# Minibinder variants against bacterial peptide deformylase

Target, bacterial peptide deformylase: MKLPLVFYPNPKLSEASVKVDDISGVQKLCSDMIDTMEHEKGIGISAVQVGKSVRCAIISKDADESLEDHLIIINPKIFSASKEMVEEEEGCLSIPEVFGMVNRHKKIKVRYTDSSGQEQKLKATNLFARVLQHEIDHMDGVLIIDRVSEITKGKLDV

Starting minibinder: GLEALRERQREFLRSSVRSLDAALREGDEELAERAQDERDFVYAYFGILFAYVENPGERAAYRRELEAYVRREFPDEDQDALIREGLEYAER

The predicted pose of the binder on its target:
Amino acid sequence: MKLPLVFYPNPKLSEASVKVDDISGVQKLCSDMIDTMEHEKGIGISAVQVGKSVRCAIISKDADESLEDHLIIINPKIFSASKEMVEEEEGCLSIPEVFGMVNRHKKIKVRYTDSSGQEQKLKATNLFARVLQHEIDHMDGVLIIDRVSEITKGKLDV
Amino acid sequence: GLEALRERQREFLRSSVRSLDAALREGDEELAERAQDERDFVYAYFGILFAYVENPGERAAYRRELEAYVRREFPDEDQDALIREGLEYAER
């Protein structure tokens, strides 16, 4: 089911997302987040963007050619990052029609819990790494507007 | 109250994010792990305090839970200060 998005400047987007202890308890949320991401044509979505401040995100299969399906990420921790940074334009479903240049690590390694409750590790580069860093930022109350060097399209209302 | 607790949690979160950003930029994996572990403990600590505020008929139980959590997870800190200060923010 498609869920309503939370939009900037709603203070919910600045809230800390709590660790998921009950993996089975977030399965419906994850399914609804996938539907929401697809409907909104996003490449990633975090649970806080649909009003649930829990450490869960979806990465679209379109983020990397190696992905067969959308990737469910629960309780992620970045444990390694390249010194090389790449600056690229990013948007955010919660800040519609605003885009800006954001500096991200080109490569990262992430530990996470999958939808079956198993610990996983992954290596991500380029777009996949960028989307992961973007979604993990949401879990820590960080939006792209907190990181941009330059807004390239749109204006922030305040 | 909840507003004061949220503001204090936000202060910890921002400090943790800055520490993680710096650790990743420097390739310091131990510091990156510590920053993320510390964040997890802080979120749990504030979770108990939020429940304390939201359940006034059960405050004694949530105070005991807070004390048990702080003594278990923060052995090297001033535990009494953490408990006292958390409850002070909860009651503002």
């Amino acid at each position: 089911m498609k869920l309503p998005l939370v939009f900037y400047p709603n203070p919910k987007l600045s809230e800390a997302s709590v660790k998921v202890d009950d993996i089975s308890g977030v399965q419906k949320l994850c399914s609804d987040m996938i539907d929401t991401m697809e409907h909104e044509k996003g490449i990633g979505i975090s649970a806080v963007q649909v009003g649930k401040s829990v450490r869960c995100a979806i990465i679209s299969k379109d983020a990397d050619e190696s992905l067969e399906d959308h990737l469910i990420i629960i309780n992620p921790k970045i444990f390694s990052a390249s010194k090389e940074m790449v600056e690229e334009e990013e948007g955010c479903l919660s800040i519609p029609e605003v885009f800006g240049m954001v500096n991200r690590h080109k490569k990262i390694k992430v530990r996470y819990t999958d939808s079956s409750g198993q610990e996983q590790k992954l290596k991500a580069t380029n777009l996949f790494a960028r989307v992961l860093q973007h979604e993990i930022d949401h879990m820590d109350g960080v939006l792209i507007i907190d990181r941009v060097s330059e807004i390239t399209k749109g204006k922030l209302d305040v | 109250g909840l507003e004061a607790l949220r503001e204090r949690q936000r202060e910890f979160l921002r400090s943790s994010v800055r520490s993680l950003d710096a650790a990743l930029r420097e390739g310091d994996e131990e510091l990156a792990e510590r920053a993320q572990d510390e964040r997890d403990f802080v979120y749990a600590y504030f979770g108990i305090l939020f429940a304390y505020v939201e359940n006034p008929g059960e405050r004694a139980a949530y105070r005991r839970e807070l004390e048990a959590y702080v003594r278990r997870e923060f052995p090297d800190e001033d535990q009494d200060a953490l408990i006292r200060e958390g409850l002070e923010y909860a009651e503002r």

All structures and binding effects described here are computed predictions, not measurements.

## Design 1: V17N

When it comes to V to N at position 17, predicted binding gets far worse. In the starting design, binder V17, on helix 1, rests against target D140 and V142. With asparagine, no reliable complex emerges, suggesting that this spot needs a nonpolar side chain. The starting design remains the running best.

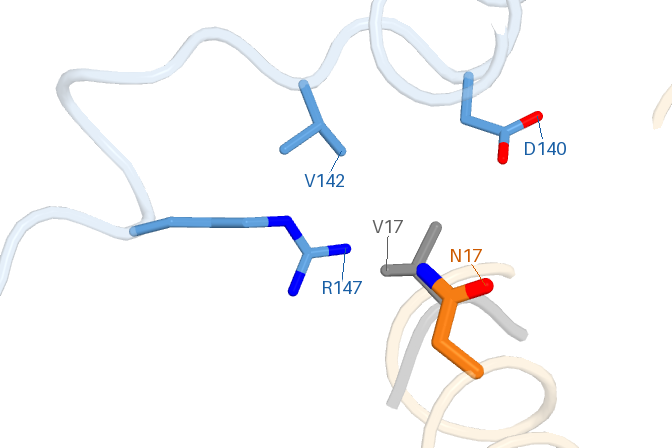
V to N at position 17, with the old side chain in gray, the new one in orange and target D140, V142 and R147 in blue. Each close-up shows one of several predicted models, with close polar atoms joined by dashes; some don't hold up in repeat predictions, and the text doesn't count them.

## Design 2: L24V and Q36W

If we introduce L to V at position 24 and Q to W at position 36, we see much looser predicted binding. Binder L24 lies against target I78 and A81, while Q36, on binder helix 2, touches target K77 and hydrogen bonds to the I78 backbone. The variant cannot be placed with confidence. Valine may be too short or tryptophan too bulky, but their effects cannot be separated.

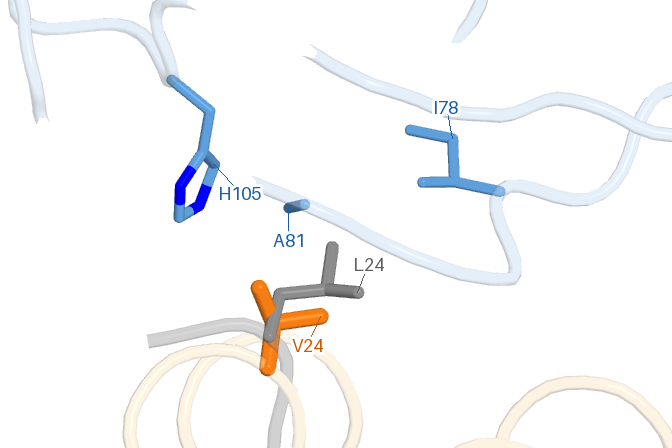
L to V at position 24, overlaid on the earlier pose, with target I78, A81 and H105.

## Design 3: L24Q and D37S

Predicted affinity following L to Q at position 24 and D to S at position 37 turns out far lower. No dependable binding mode is found. Glutamine would bring a polar amide to nonpolar target I78 and A81, and serine cannot reproduce the salt bridge from binder D37 to target K77. Either could account for the loss.

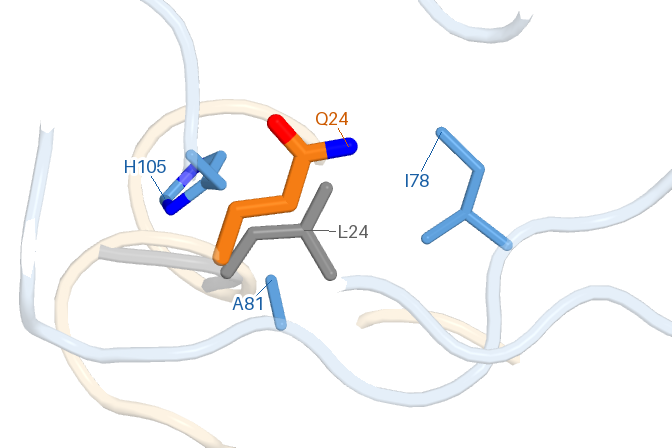
L to Q at position 24, overlaid on the earlier pose, with target I78, A81 and H105.

## Design 4: D40R

The variant with D to R at position 40 is built from the running best and is predicted to be much the weaker binder. Binder D40 forms a salt bridge with target K77. Arginine would set a positive charge beside that lysine, which plausibly explains why the binder finds no convincing position.

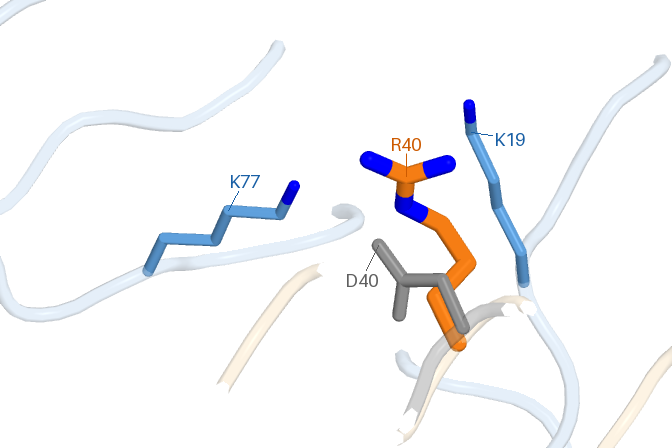
D to R at position 40, overlaid on the earlier pose, with target K19 and K77.

## Design 5: L13S

For L to S at position 13, the computed verdict is a large gain. Binder L13 sits against target A16 and D140, whereas serine hydrogen bonds to the D140 backbone. Binder R6 and Q9 now reach target E15, and Q9 bonds to the target A16 backbone, although binder E29 loses its hydrogen bond to target S80. The smaller side chain may let helix 1 settle closer. This design becomes the running best.

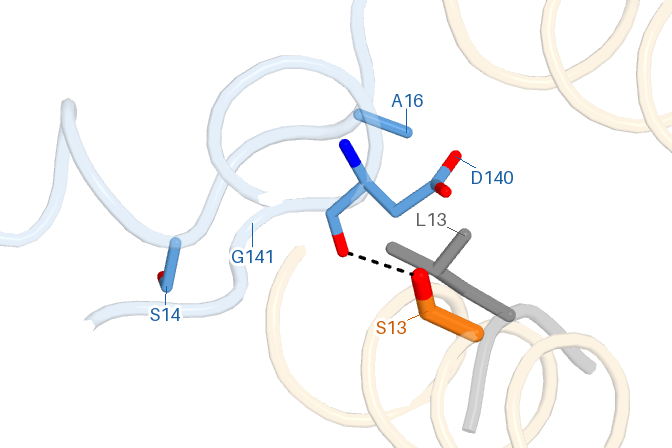
L to S at position 13, with target S14, A16, D140 and G141.

## Design 6: R10T and R39E

With R to T at position 10 and R to E at position 39, modelled binding gets far worse. Binder R10 touches and hydrogen bonds to target S14, and binder R39 pairs with target D140 despite lying near target R55. The variant yields no trustworthy complex. Glutamate may repel D140, and threonine may fall short of S14. Neither mutation is kept.

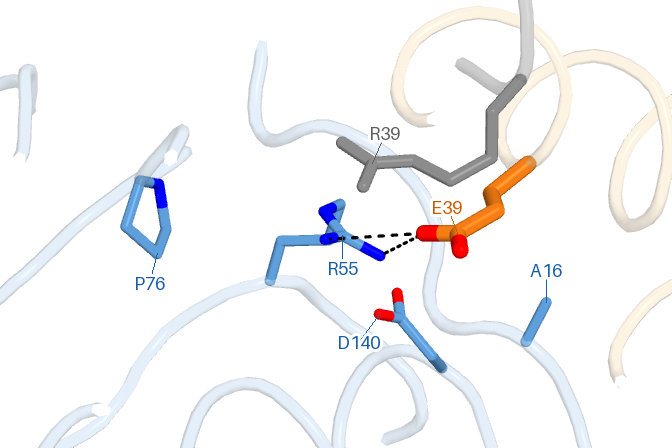
R to E at position 39, with target A16, R55, P76 and D140.

## Design 7: E29R and F41R

Introducing E to R at position 29 and F to R at position 41 gives tighter predicted binding. Binder E29 only grazes target F79 and S80, whereas arginine hydrogen bonds to S80, albeit near the like charge of target K109. Binder position 41 has no lasting target contact before or after, and binder R39 loses its salt bridge to target D140. The new hydrogen bond may help, but neither mutation is tested alone. Both enter the running best.

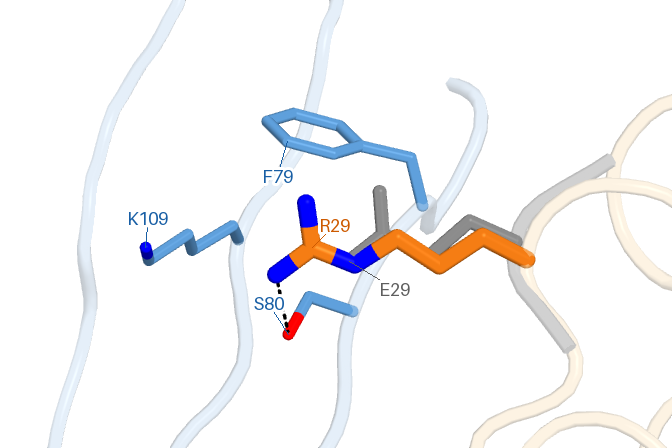
E to R at position 29, with target F79, S80 and K109.

## Design 8: Q36E

Computed affinity after Q to E at position 36 comes out far lower. Glutamate still lies against target K77 but loses the hydrogen bond to the target I78 backbone, probably because it lacks glutamine's donor group. Binder L24 also leaves target A81, and binder R29 releases target S80. Salt bridges gained from binder R14 and R39 to target D146 and D140, respectively, apparently do not compensate.

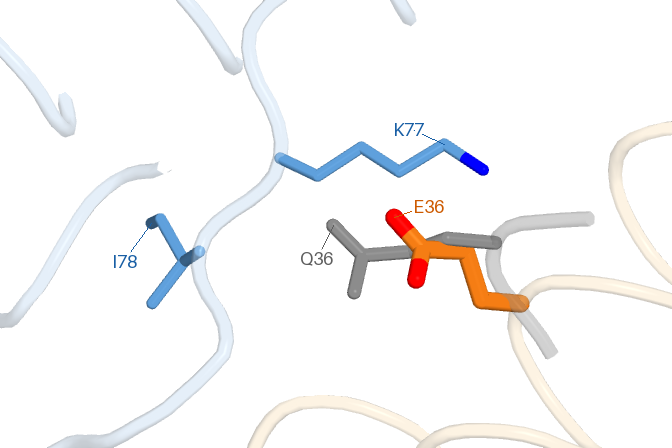
Q to E at position 36, with target K77 and I78.

## Design 9: R29Y

Built from the running best, the variant with R to Y at position 29 is predicted to bind about equally well. Tyrosine gives up the hydrogen bond to target S80, lies against target F79 and S80, and bonds to the A81 backbone. It also removes the positive charge near target K109. The exchange seems roughly even, and the running best keeps R29.

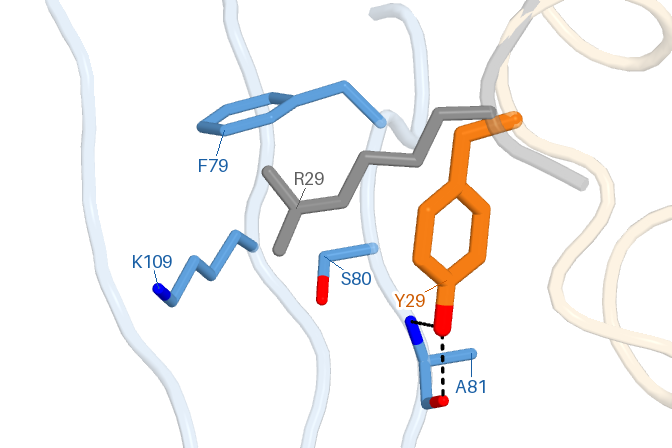
R to Y at position 29, with target F79, S80, A81 and K109.

## Design 10: R6V

For R to V at position 6, the predicted verdict is a large loss. Binder R6, on helix 1, lies along target E15 and forms a salt bridge with it, while valine merely brushes target P9. Binder Q9 gains a bond to the target S14 backbone, but binder R29 loses its bond to target S80. A short, branched side chain probably cannot reach E15.

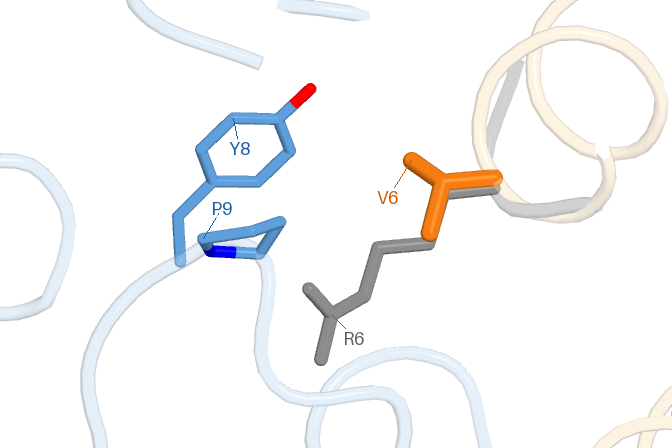
R to V at position 6, with the old binder overlaid on the new pose, beside target Y8 and P9.

## Design 11: Q9R

When it comes to Q to R at position 9, predicted binding gets worse. Binder Q9 fits against target E15 and A16 and hydrogen bonds to the A16 backbone. Arginine replaces all this with a salt bridge to E15. A close fit to this target loop appears to be worth more than the added charge pair.

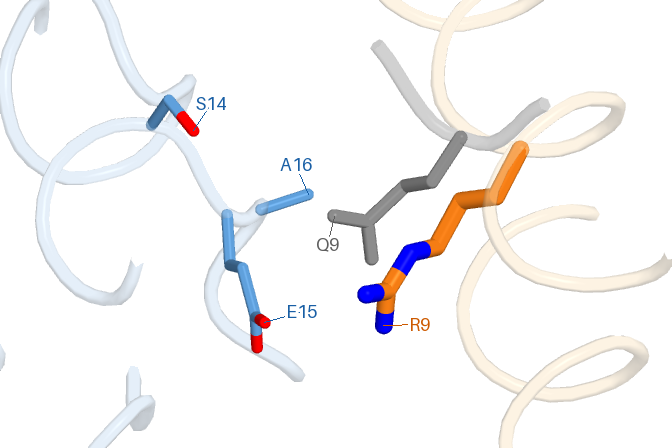
Q to R at position 9, with target S14, E15 and A16.

## Design 12: R29Y and R39M

If we combine R to Y at position 29 with R to M at position 39, we see tighter modelled binding. Binder Y29 repeats its contacts from design 9. Methionine rests against target D140 and removes a positive charge beside target R55, while binder F50 gains contact with target E15. Since tyrosine alone is about neutral, the gain points to methionine, at least alongside Y29, perhaps through relief of repulsion. This design becomes the running best.

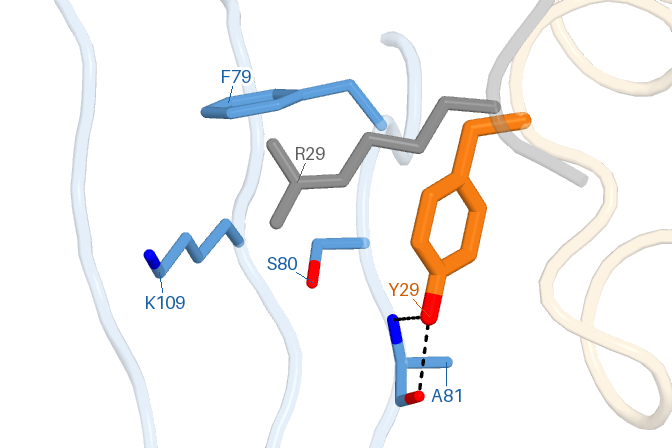
R to Y at position 29, with target F79, S80, A81 and K109.

## Design 13: Y29A and Q36N

Expected affinity following Y to A at position 29 and Q to N at position 36 turns out far lower. Asparagine preserves the contacts with target K77 and I78, but alanine scarcely reaches target F79 and loses those with S80 and A81. Binder M39 leaves target D140, although binder L24 gains target S80 and binder E33 pairs with target R111. The missing ring is a plausible cause, but the shorter amide may also contribute.

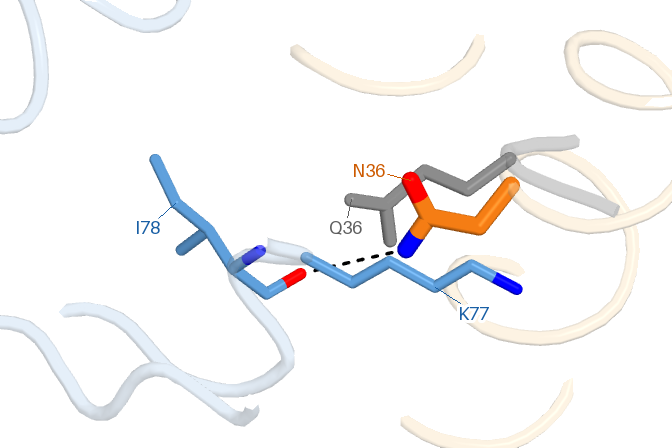
Q to N at position 36, with target K77 and I78.

## Design 14: Y43R

The variant with Y to R at position 43, made from the running best, is predicted to be a much weaker binder. Binder Y43 touches target A16 and hydrogen bonds to target D140. Arginine keeps the A16 contact and forms a salt bridge with D140, but also presses against target R55, and binder R6 no longer lies along target E15. Repulsion from R55 likely outweighs the new bridge.

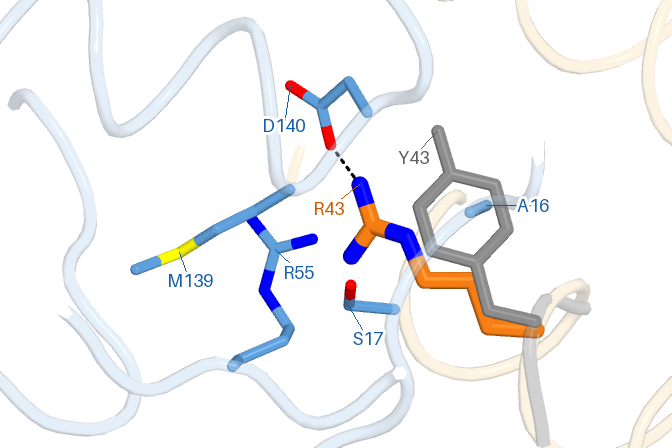
Y to R at position 43, with target A16, S17, R55, M139 and D140.

## Design 15: R6L and D40E

For R to L at position 6 with D to E at position 40, the computed verdict is roughly neutral. Leucine loses the salt bridge to target E15 but nestles against E15 and P11. Glutamate keeps the bridge to target K77 and adds another to target K19. Binder R10 and Y43 also settle against target S14 and D140, respectively. The mutations may each be tolerated or may offset one another, and the running best is unchanged.

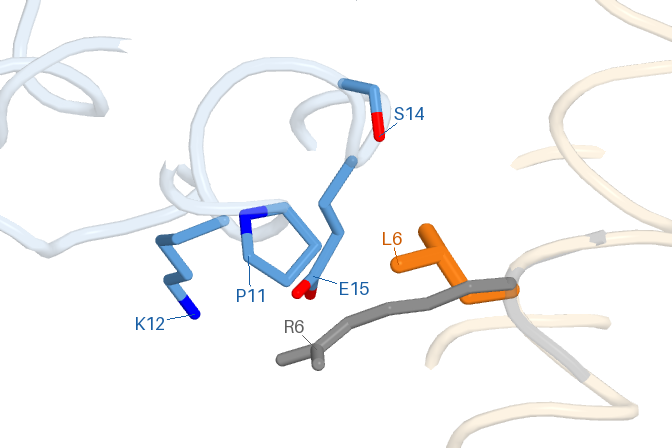
R to L at position 6, with target P11, K12, S14 and E15.

## Design 16: Q9R and R10I

With Q to R at position 9 and R to I at position 10, predicted binding gets worse. Isoleucine makes firmer contact with target S14, but binder R9 touches only target E15 and loses the bond to the target A16 backbone. Binder R6 and F50 both lose hold of E15. The result echoes design 11, though the effect of isoleucine alone is unknown.

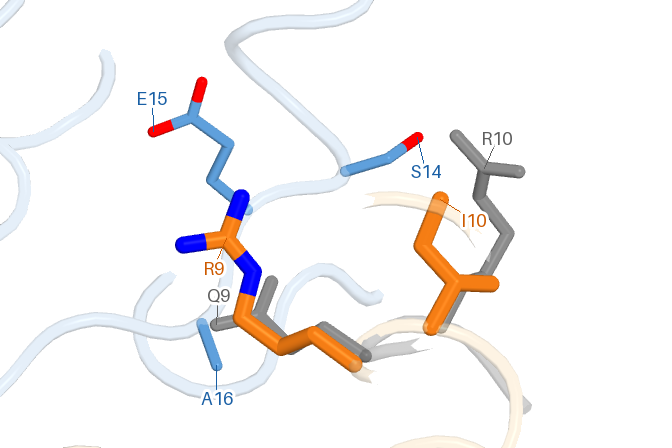
Q to R at position 9 and R to I at position 10, with target S14, E15 and A16.

## The final design: L13S, E29Y, R39M and F41R

Design 12 is the overall best, with a confidently modelled interface and far better predicted binding than the start.

Final sequence: GLEALRERQREFSRSSVRSLDAALREGDYELAERAQDEMDRVYAYFGILFAYVENPGERAAYRRELEAYVRREFPDEDQDALIREGLEYAER

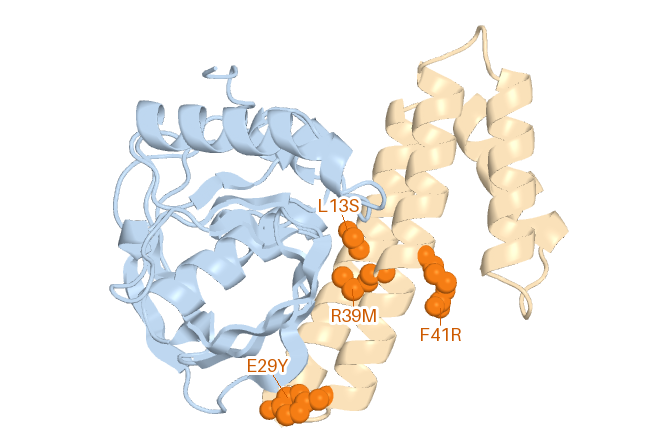
The final complex, with the target in pale blue, the binder in pale orange and side chains that differ from the start as orange spheres.

On binder helix 1, the predictions favor a side chain long enough to reach target E15 at position 6, glutamine at 9 for the target A16 backbone, and serine over leucine at 13. They favor nonpolar residues at 17, against target D140 and V142, and probably at 24, against target I78 and A81. Binder R14 and D21 form salt bridges with target D146 and R147, although neither is varied.

On helix 2, they favor tyrosine or arginine at 29 near target S80, an amide at 36 for the target I78 backbone, and acidic residues at 40 and probably 37 facing target K77. Uncharged methionine at 39 and tyrosine at 43 suit the area around target D140 and R55, where either charge risks repulsion. The predictions argue against arginine at 9, 40 or 43, valine at 6, asparagine at 17 and glutamate at 36, and against trading a hydrogen bond to the target backbone for an extra salt bridge.